Tuning a minibinder against a PemK/MazF toxin

The target is a bacterial PemK/MazF family toxin from a type II toxin-antitoxin system. The site runs across several strands and their neighboring loops, and the binder is a 68-residue miniprotein with three helices.

Target sequence: MTPGDVVLISLPQLGGGPSKLRPALILATLPGPYQNLLICGISTQLHLIEANWDELIQTADPDFAPSGLRCDSVIRLSYLYAADQGELLGVIGAIDPVRLARLRQRLSDHFKS

Starting binder: GFPSYEEAREIAERYFEENPDDYEYFERLLKRAVRRVIRRKGSRRWTIRDLPPEDRYLYLILIAYYYD

Predicted complex (target, then binder):
Amino acid sequence: MTPGDVVLISLPQLGGGPSKLRPALILATLPGPYQNLLICGISTQLHLIEANWDELIQTADPDFAPSGLRCDSVIRLSYLYAADQGELLGVIGAIDPVRLARLRQRLSDHFKS
Amino acid sequence: GFPSYEEAREIAERYFEENPDDYEYFERLLKRAVRRVIRRKGSRRWTIRDLPPEDRYLYLILIAYYYD
């Protein structure tokens, strides 16, 4: 599993509901002996997109079919999670490397500011 | 064939609004099916086409309910 992969993961719902499956994007590997992964959630709640932060991936985009996603989706950069690889239910696809680089730069710029 | 995203969402909403506790049960069934695929392939990479039709249908229903 590498950055740019789209994975399935069961995450607890905000507000305390039971865990549910959702797609997520691997943003980075994390240092340490456990090889944990920094991921962010992917959602179909397009109206909740945060301008200049979240990113839309749409059916017309060249990396949509390779991503394994089923409909227009929002990559939610604020929904960050440090996952153990055992929490992931495999890899269903990947996004384009240029898109990944853009997303990682956006996070990096935010941390530096 | 397989339901569209919109069809799967409608099915999931109807069922899980009346049966919210069943999601965890069906999620466990899907996890088991995906683990069988991963073992068979020797790879953690899989696609919906790797699942048998019943498990494929289950995947589509579960994912449409939540990640919407």

Every structure here is a model, and every reported gain, loss or tie is a computational estimate, not a measurement. All mutations are in the binder. Each candidate is built from and compared with the template, meaning the best design so far.

The first candidate is Y67S. In the binder's tail, Tyr67 packs against the target's Arg22, Pro23, Ser43 and Thr44, and hydrogen-bonds to Ser73 and, backbone to backbone, to Thr44. Due to Y67S, the predicted interaction is reinforced, and this becomes the template. Serine only grazes the target's Lys20 and Gln45, so the contacts don't explain the gain; perhaps a small residue lets the tail settle more easily.

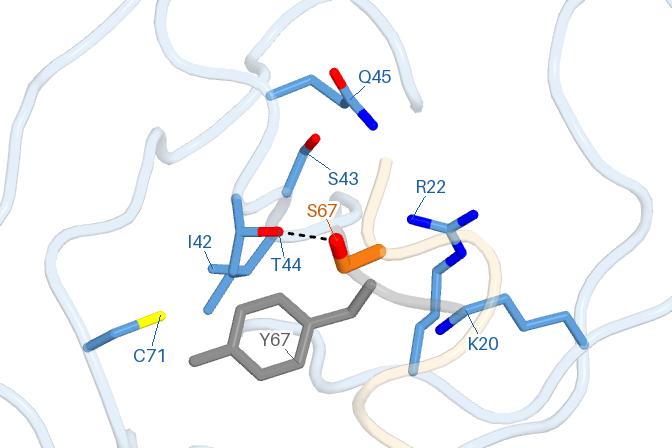
Y67S near the target's Arg22, Ser43 and Thr44, with the old side chain gray, the new one orange and target residues blue. Throughout, dashed lines are the polar contacts of just the one model drawn; the description keeps to bonds found in a majority of the models.

Next is D68Q. The binder's terminal Asp68 forms a salt bridge with the target's Arg22 and rests on Gln45. In silico, D68Q should not alter affinity, so the template stays. Glutamine packs on the target's Leu48 and its backbone bonds to Ser43 and Arg76, which may offset the lost bridge.

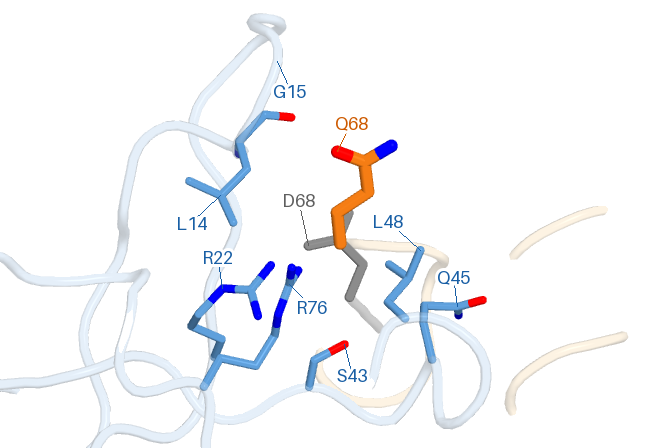
D68Q with the target's Arg22, Ser43, Leu48 and Arg76.

R45N changes the binder's loop after helix 2, where Arg45 makes a salt bridge with the target's Asp5 and packs on Val91. What R45N does to predicted binding is weaken it. Asparagine keeps the packing but is short and neutral, so the missing charge pair is the likely cost.

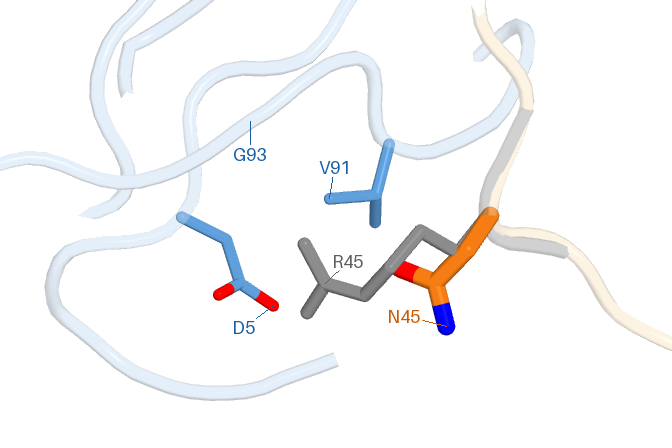
R45N with the target's Asp5 and Val91.

Next door is R44D. The binder's Arg44 packs on the target's Met1, bonds to the backbone of Gln85 and Leu88, and pairs its own backbone with Val91. With R44D, the modelled interaction is essentially undisturbed, and the template is kept. Aspartate retains the Met1 and Val91 contacts, suggesting that arginine's extra bonds add little.

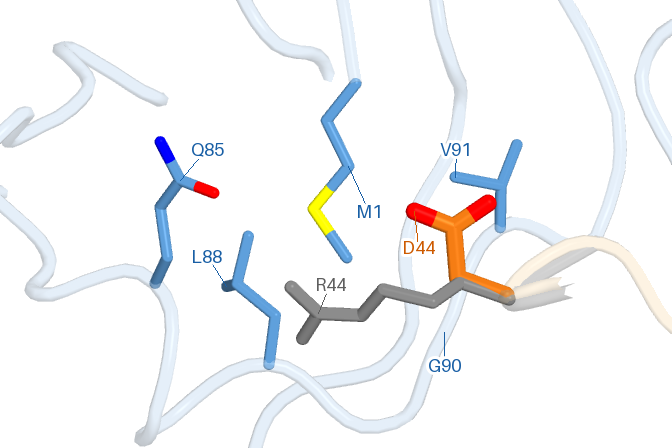
R44D with the target's Met1, Gln85, Leu88 and Val91.

Y23F removes a hydroxyl in helix 2, where the binder's Tyr23 lies on the target's Lys20 and bonds to the Leu21 backbone. In silico, Y23F should lower affinity. The ring still packs and the binder's Glu27 takes over the bond, but its Ile63 leaves Leu21 and its Asp68 loses the salt bridge. The hydroxyl probably helps position this whole region.

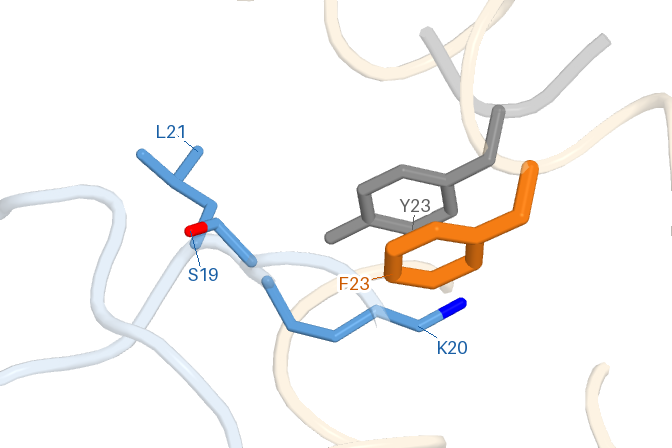
Y23F with the target's Lys20 and Leu21.

Then comes P3K+L30R+Y65E. The binder's Pro3 and Leu30 skim the target's Arg70 and Leu21, respectively, while the Tyr65 backbone bonds to Lys20. What this trio does to predicted binding is weaken it severely. No reliable bound arrangement emerges. Three new charges could disturb the fold or the interface, and the blame can't be divided.

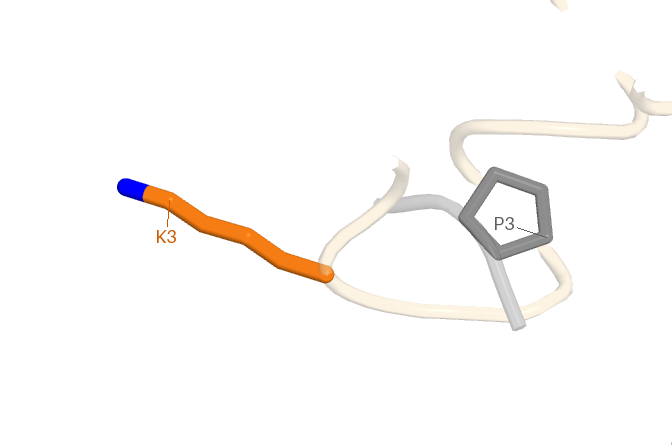
P3K, with the variant laid onto the template's pose and no target residue close enough to draw.

In R45L+Y66K+S67M, the binder's Arg45 starts out paired with the target's Asp5, Tyr66 has a backbone bond to Lys20, and Ser67 brushes Lys20 and Gln45. Due to these mutations, the predicted interaction is badly undermined. The new leucine keeps the target's Val91, the lysine meets Gln45, and the methionine covers Pro18 and Lys20. The salt bridges to Asp5 and Arg22 both vanish; the first loss echoes R45N and probably contributes.

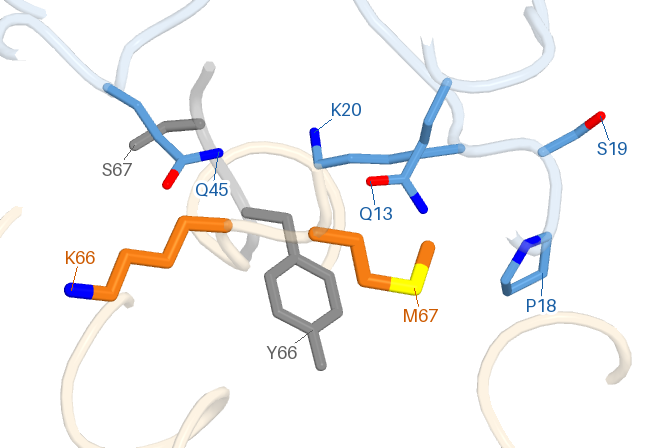
S67M and Y66K near the target's Pro18, Lys20 and Gln45, with the old binder laid onto the new pose.

Y23R+K31V+D68G replaces the binder's Tyr23, on the target's Lys20 and Leu21, its Lys31, on Leu89, and its Asp68, paired with Arg22. In silico, this set should lower affinity. Valine holds Leu89, but arginine and glycine hardly engage, and the binder's Tyr5 and Glu27 lose their bonds to the target's Thr44 and Ser10. Losing tyrosine is a plausible contributor, given Y23F.

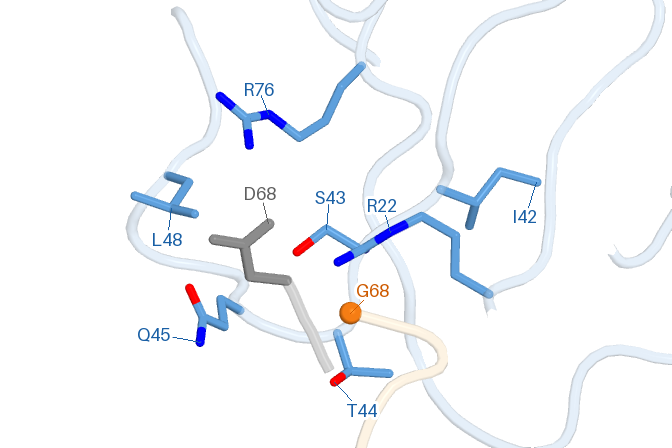
D68G with the target's Arg22, Ser43 and Gln45.

Next is Y59F+Y65V+D68E. In helix 3, the binder's Tyr59 packs on the target's Leu8 and the Tyr65 backbone bonds to Lys20, while Asp68 pairs with Arg22. What the combination does to computed binding is weaken it greatly. Phenylalanine keeps Leu8 and adds Arg70, but valine and glutamate make only glancing contact. A looser C-terminal end may be responsible.

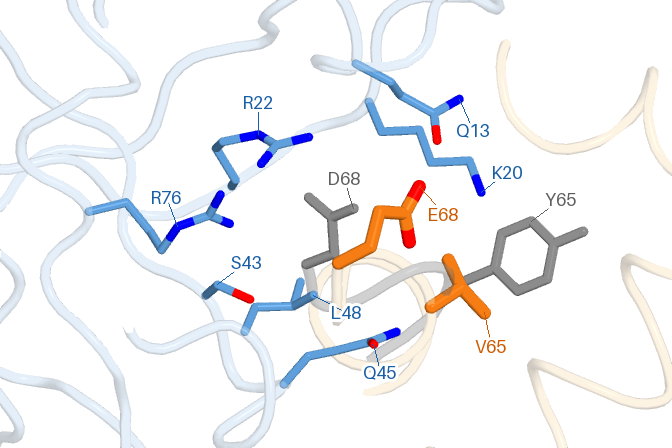
D68E and Y65V with the target's Lys20, Arg22 and Gln45.

K31R+I38L+L62I is chemically conservative. The binder's Lys31 packs on the target's Leu89, Ile38 grazes Gly90, and Leu62 grazes Lys20 and Leu21. Under these mutations, the predicted interaction is about the same, so the template stands. Arginine and leucine repeat the old contacts. The new isoleucine picks up Leu21 as the binder's Ile63 releases it, possibly an even trade, although Glu27 also loses its bond to the target's Ser10.

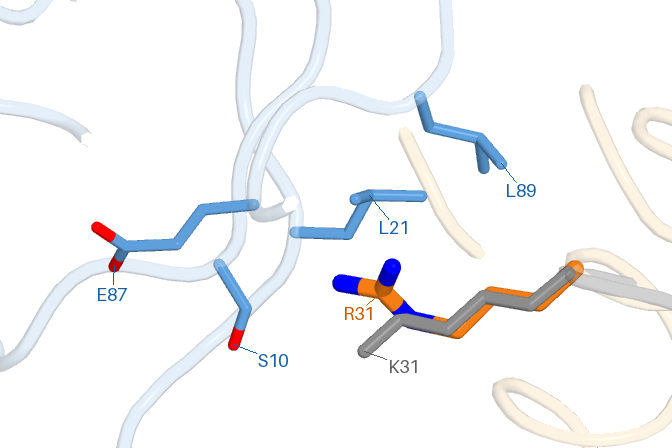
K31R with the target's Glu87 and Leu89.

Y5W+K31E+R44D spans the interface. In helix 1, the binder's Tyr5 bonds to the target's Thr44 and packs on it and Cys71; Lys31 sits on Leu89, and Arg44 has the Met1 and backbone contacts described above. In silico, these mutations should raise affinity, and all three enter the template. Tryptophan gives up the hydrogen bond but extends its packing to the target's Arg70. Glutamate keeps Leu89, aspartate keeps Met1 and Val91, and the binder's Arg35 gains a bond to the Gly86 backbone. The larger ring may help, but only R44D has been tried alone, and it was neutral.

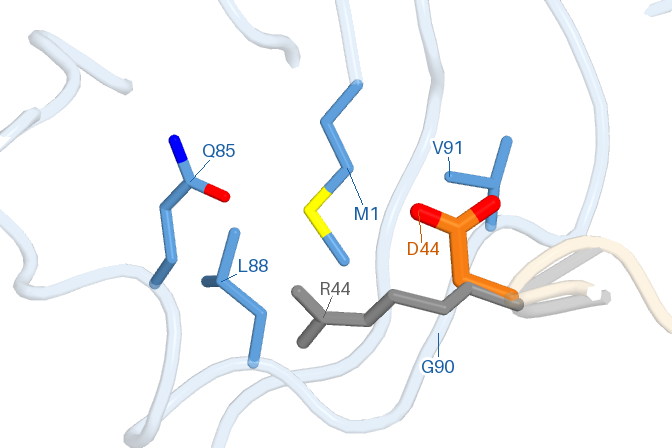
R44D with the target's Met1, Gly90 and Val91.

S67G revisits the tail, where the binder's Ser67 now has a backbone bond to the target's Ser43. What S67G does to predicted binding is leave it about as is, and serine stays. Glycine merely brushes the target's Gln13 and Lys20, which suggests that smallness matters more here than any particular bond.

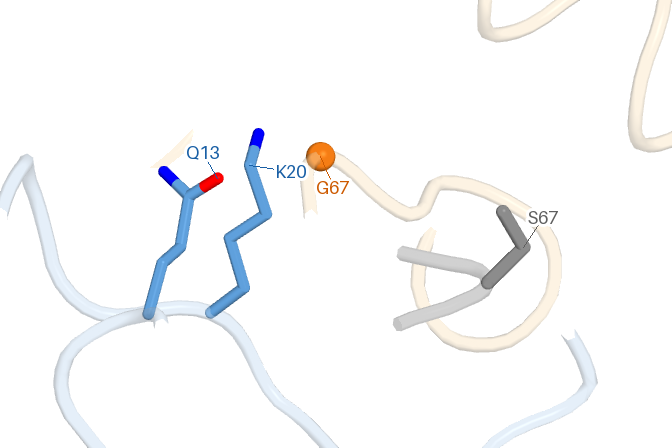
S67G near the target's Gln13 and Lys20, with the old binder laid onto the new pose.

D68E lengthens the binder's Asp68, now only loosely touching the target's Arg22, Ser43, Gln45, Leu48 and Arg76. With D68E, the modelled interaction is largely undisturbed, so it isn't adopted. Glutamate bonds through its backbone to the target's Gln13, Ser43 and Arg76, bonds to the Gly15 backbone, and packs on Leu48. These additions bring no clear benefit, perhaps because the terminus is mobile.

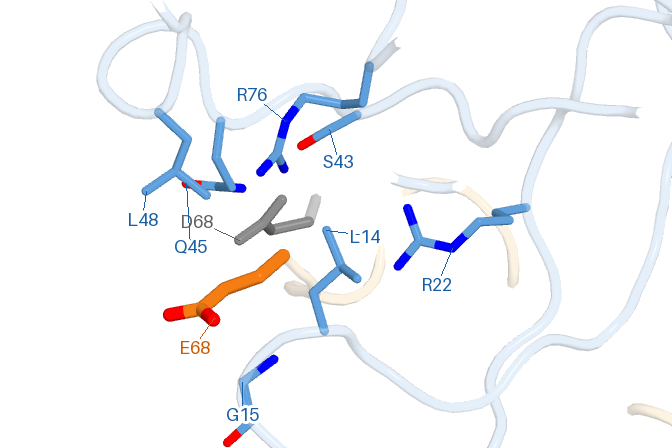
D68E with the target's Gly15, Ser43, Leu48 and Arg76.

E27H alters helix 2, where the binder's Glu27 hydrogen-bonds to the target's Ser10. In silico, E27H should lower affinity. Histidine only skims Ser10 and Leu21, probably lacking the reach and geometry that let the carboxylate accept that bond.

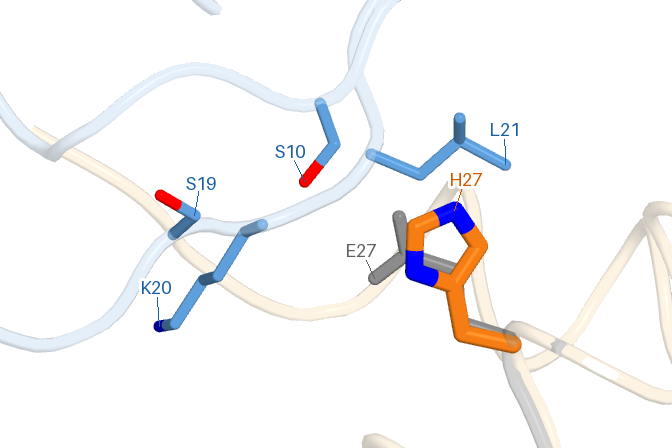
E27H with the target's Ser10 and Leu21.

In I38M+I63V+Y66A, the binder's Ile38 starts at the edge of the target's Gly90, Ile63 packs on Leu21 and Arg22, and Tyr66 lies on Arg22. What these mutations do to predicted binding is weaken it. Methionine stays peripheral, valine scarcely reaches the target's Leu21 and Pro23, and alanine shifts to Lys20. Reduced packing around Leu21 and Arg22 is a reasonable explanation.

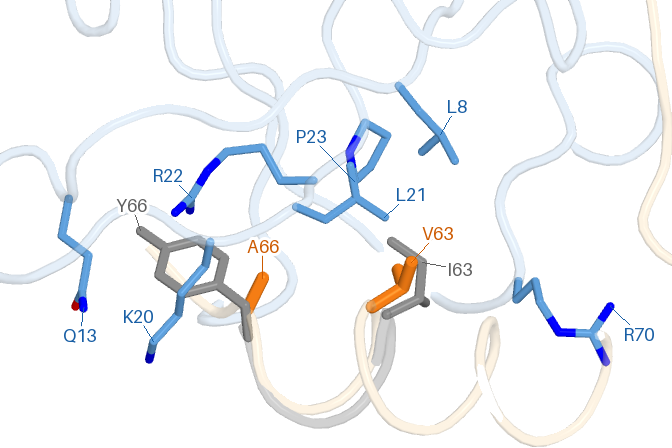
Y66A and I63V with the target's Lys20, Leu21, Arg22 and Pro23.

E27K+I63V+D68Q changes the binder's Glu27, bonded to the target's Ser10, its Ile63, on Leu21 and Arg22, and the loosely held Asp68. Due to this combination, the predicted interaction is strongly undermined. Lysine still bonds to Ser10, while valine and glutamine make only light contact. That bond alone is apparently insufficient; a positive charge near the target's Lys20 and thinner packing could both hurt.

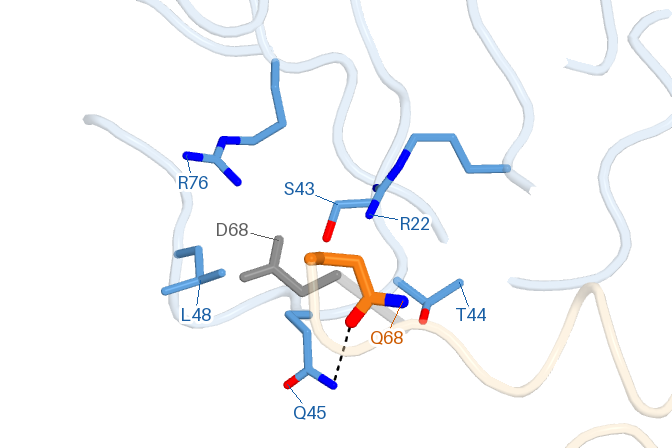
D68Q with the target's Arg22, Gln45 and Arg76.

E27M+I63L+D68L starts from those same binder residues and contacts. In silico, it should lower affinity sharply. Methionine packs on the target's Leu21 without bonding to Ser10, and neither leucine packs well. Leucine is as large as isoleucine, so shape may count at binder position 63, though nothing isolates that effect.

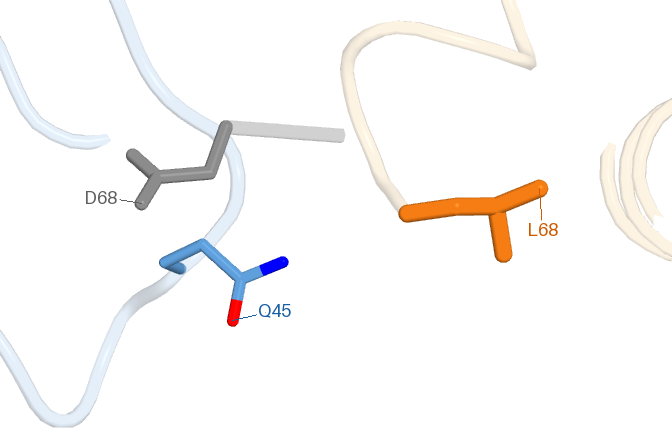
D68L near the target's Gln45, with the old binder laid onto the new pose.

E27A+W46R+D68P changes Glu27 and Asp68 again, along with the binder's loop residue Trp46. That tryptophan packs on the target's Leu8, Gly90 and Ile92, bonds to the Leu89 backbone, and pairs its backbone with Val91. What the set does to predicted binding is weaken it drastically. The model finds no convincing pose. Putting a charge in place of that well-packed ring is a likely contributor, alongside losing Glu27.

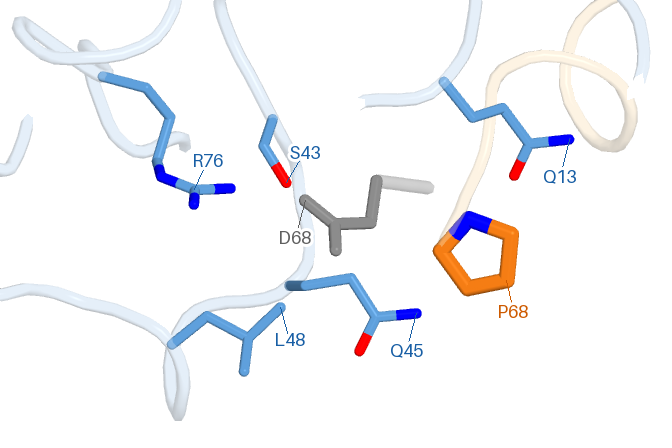
D68P near the target's Ser43, Gln45 and Arg76, with the variant laid onto the template's pose.

V34D changes helix 2, where the binder's Val34 packs on the target's Leu89. Due to V34D, the predicted interaction is severely undermined. No dependable complex forms in the model, presumably because burying a carboxylate against leucine costs its hydration and offers no partner in return.

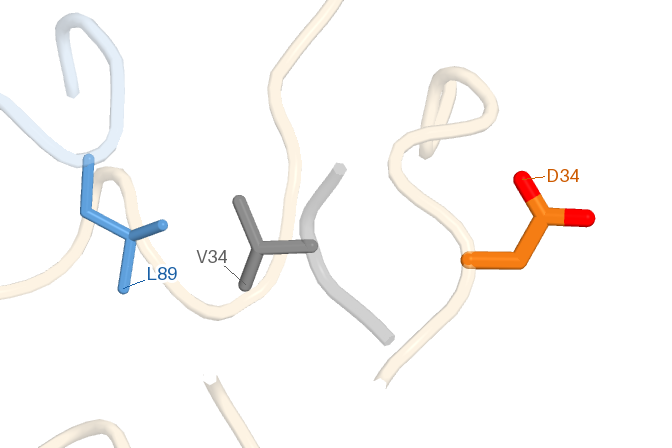
V34D near the target's Leu89, with the variant laid onto the template's pose.

The best design overall carries Y5W+K31E+R44D+Y67S. Its interface is modelled confidently, and it is predicted to bind far better than the starting design.

Final binder: GFPSWEEAREIAERYFEENPDDYEYFERLLERAVRRVIRRKGSDRWTIRDLPPEDRYLYLILIAYYSD

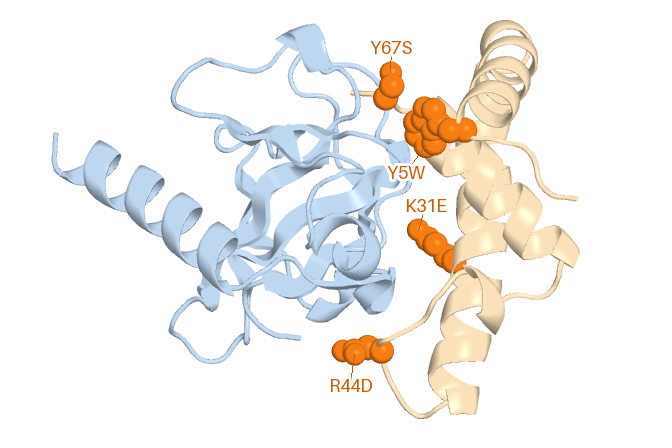
The final complex, with the target pale blue, the binder pale orange and side chains that differ from the start as orange spheres.

For this target, the predictions favor nonpolar packing on its strands, supported by well-placed polar groups. On the binder, keep a hydrophobic residue like Val34 against the target's Leu89, a long positive side chain like Arg45 for Asp5, Tyr23 with its hydroxyl for the Leu21 backbone, and Glu27 for Ser10. Single mutations support each of these. Combined mutations also point, less directly, to Trp46 over the target's Leu8, Gly90 and Ile92, Ile63 on Leu21 and Arg22, and a large aromatic at binder position 5 against Thr44, Arg70 and Cys71.

The models prefer a small residue at binder position 67 and tolerate arginine or aspartate at 44, either charge at 31, and aspartate, glutamate or glutamine at 68. They argue against putting charge into the hydrophobic contacts, removing the salt bridge to the target's Asp5, and assuming that more contacts at the tail mean higher predicted affinity.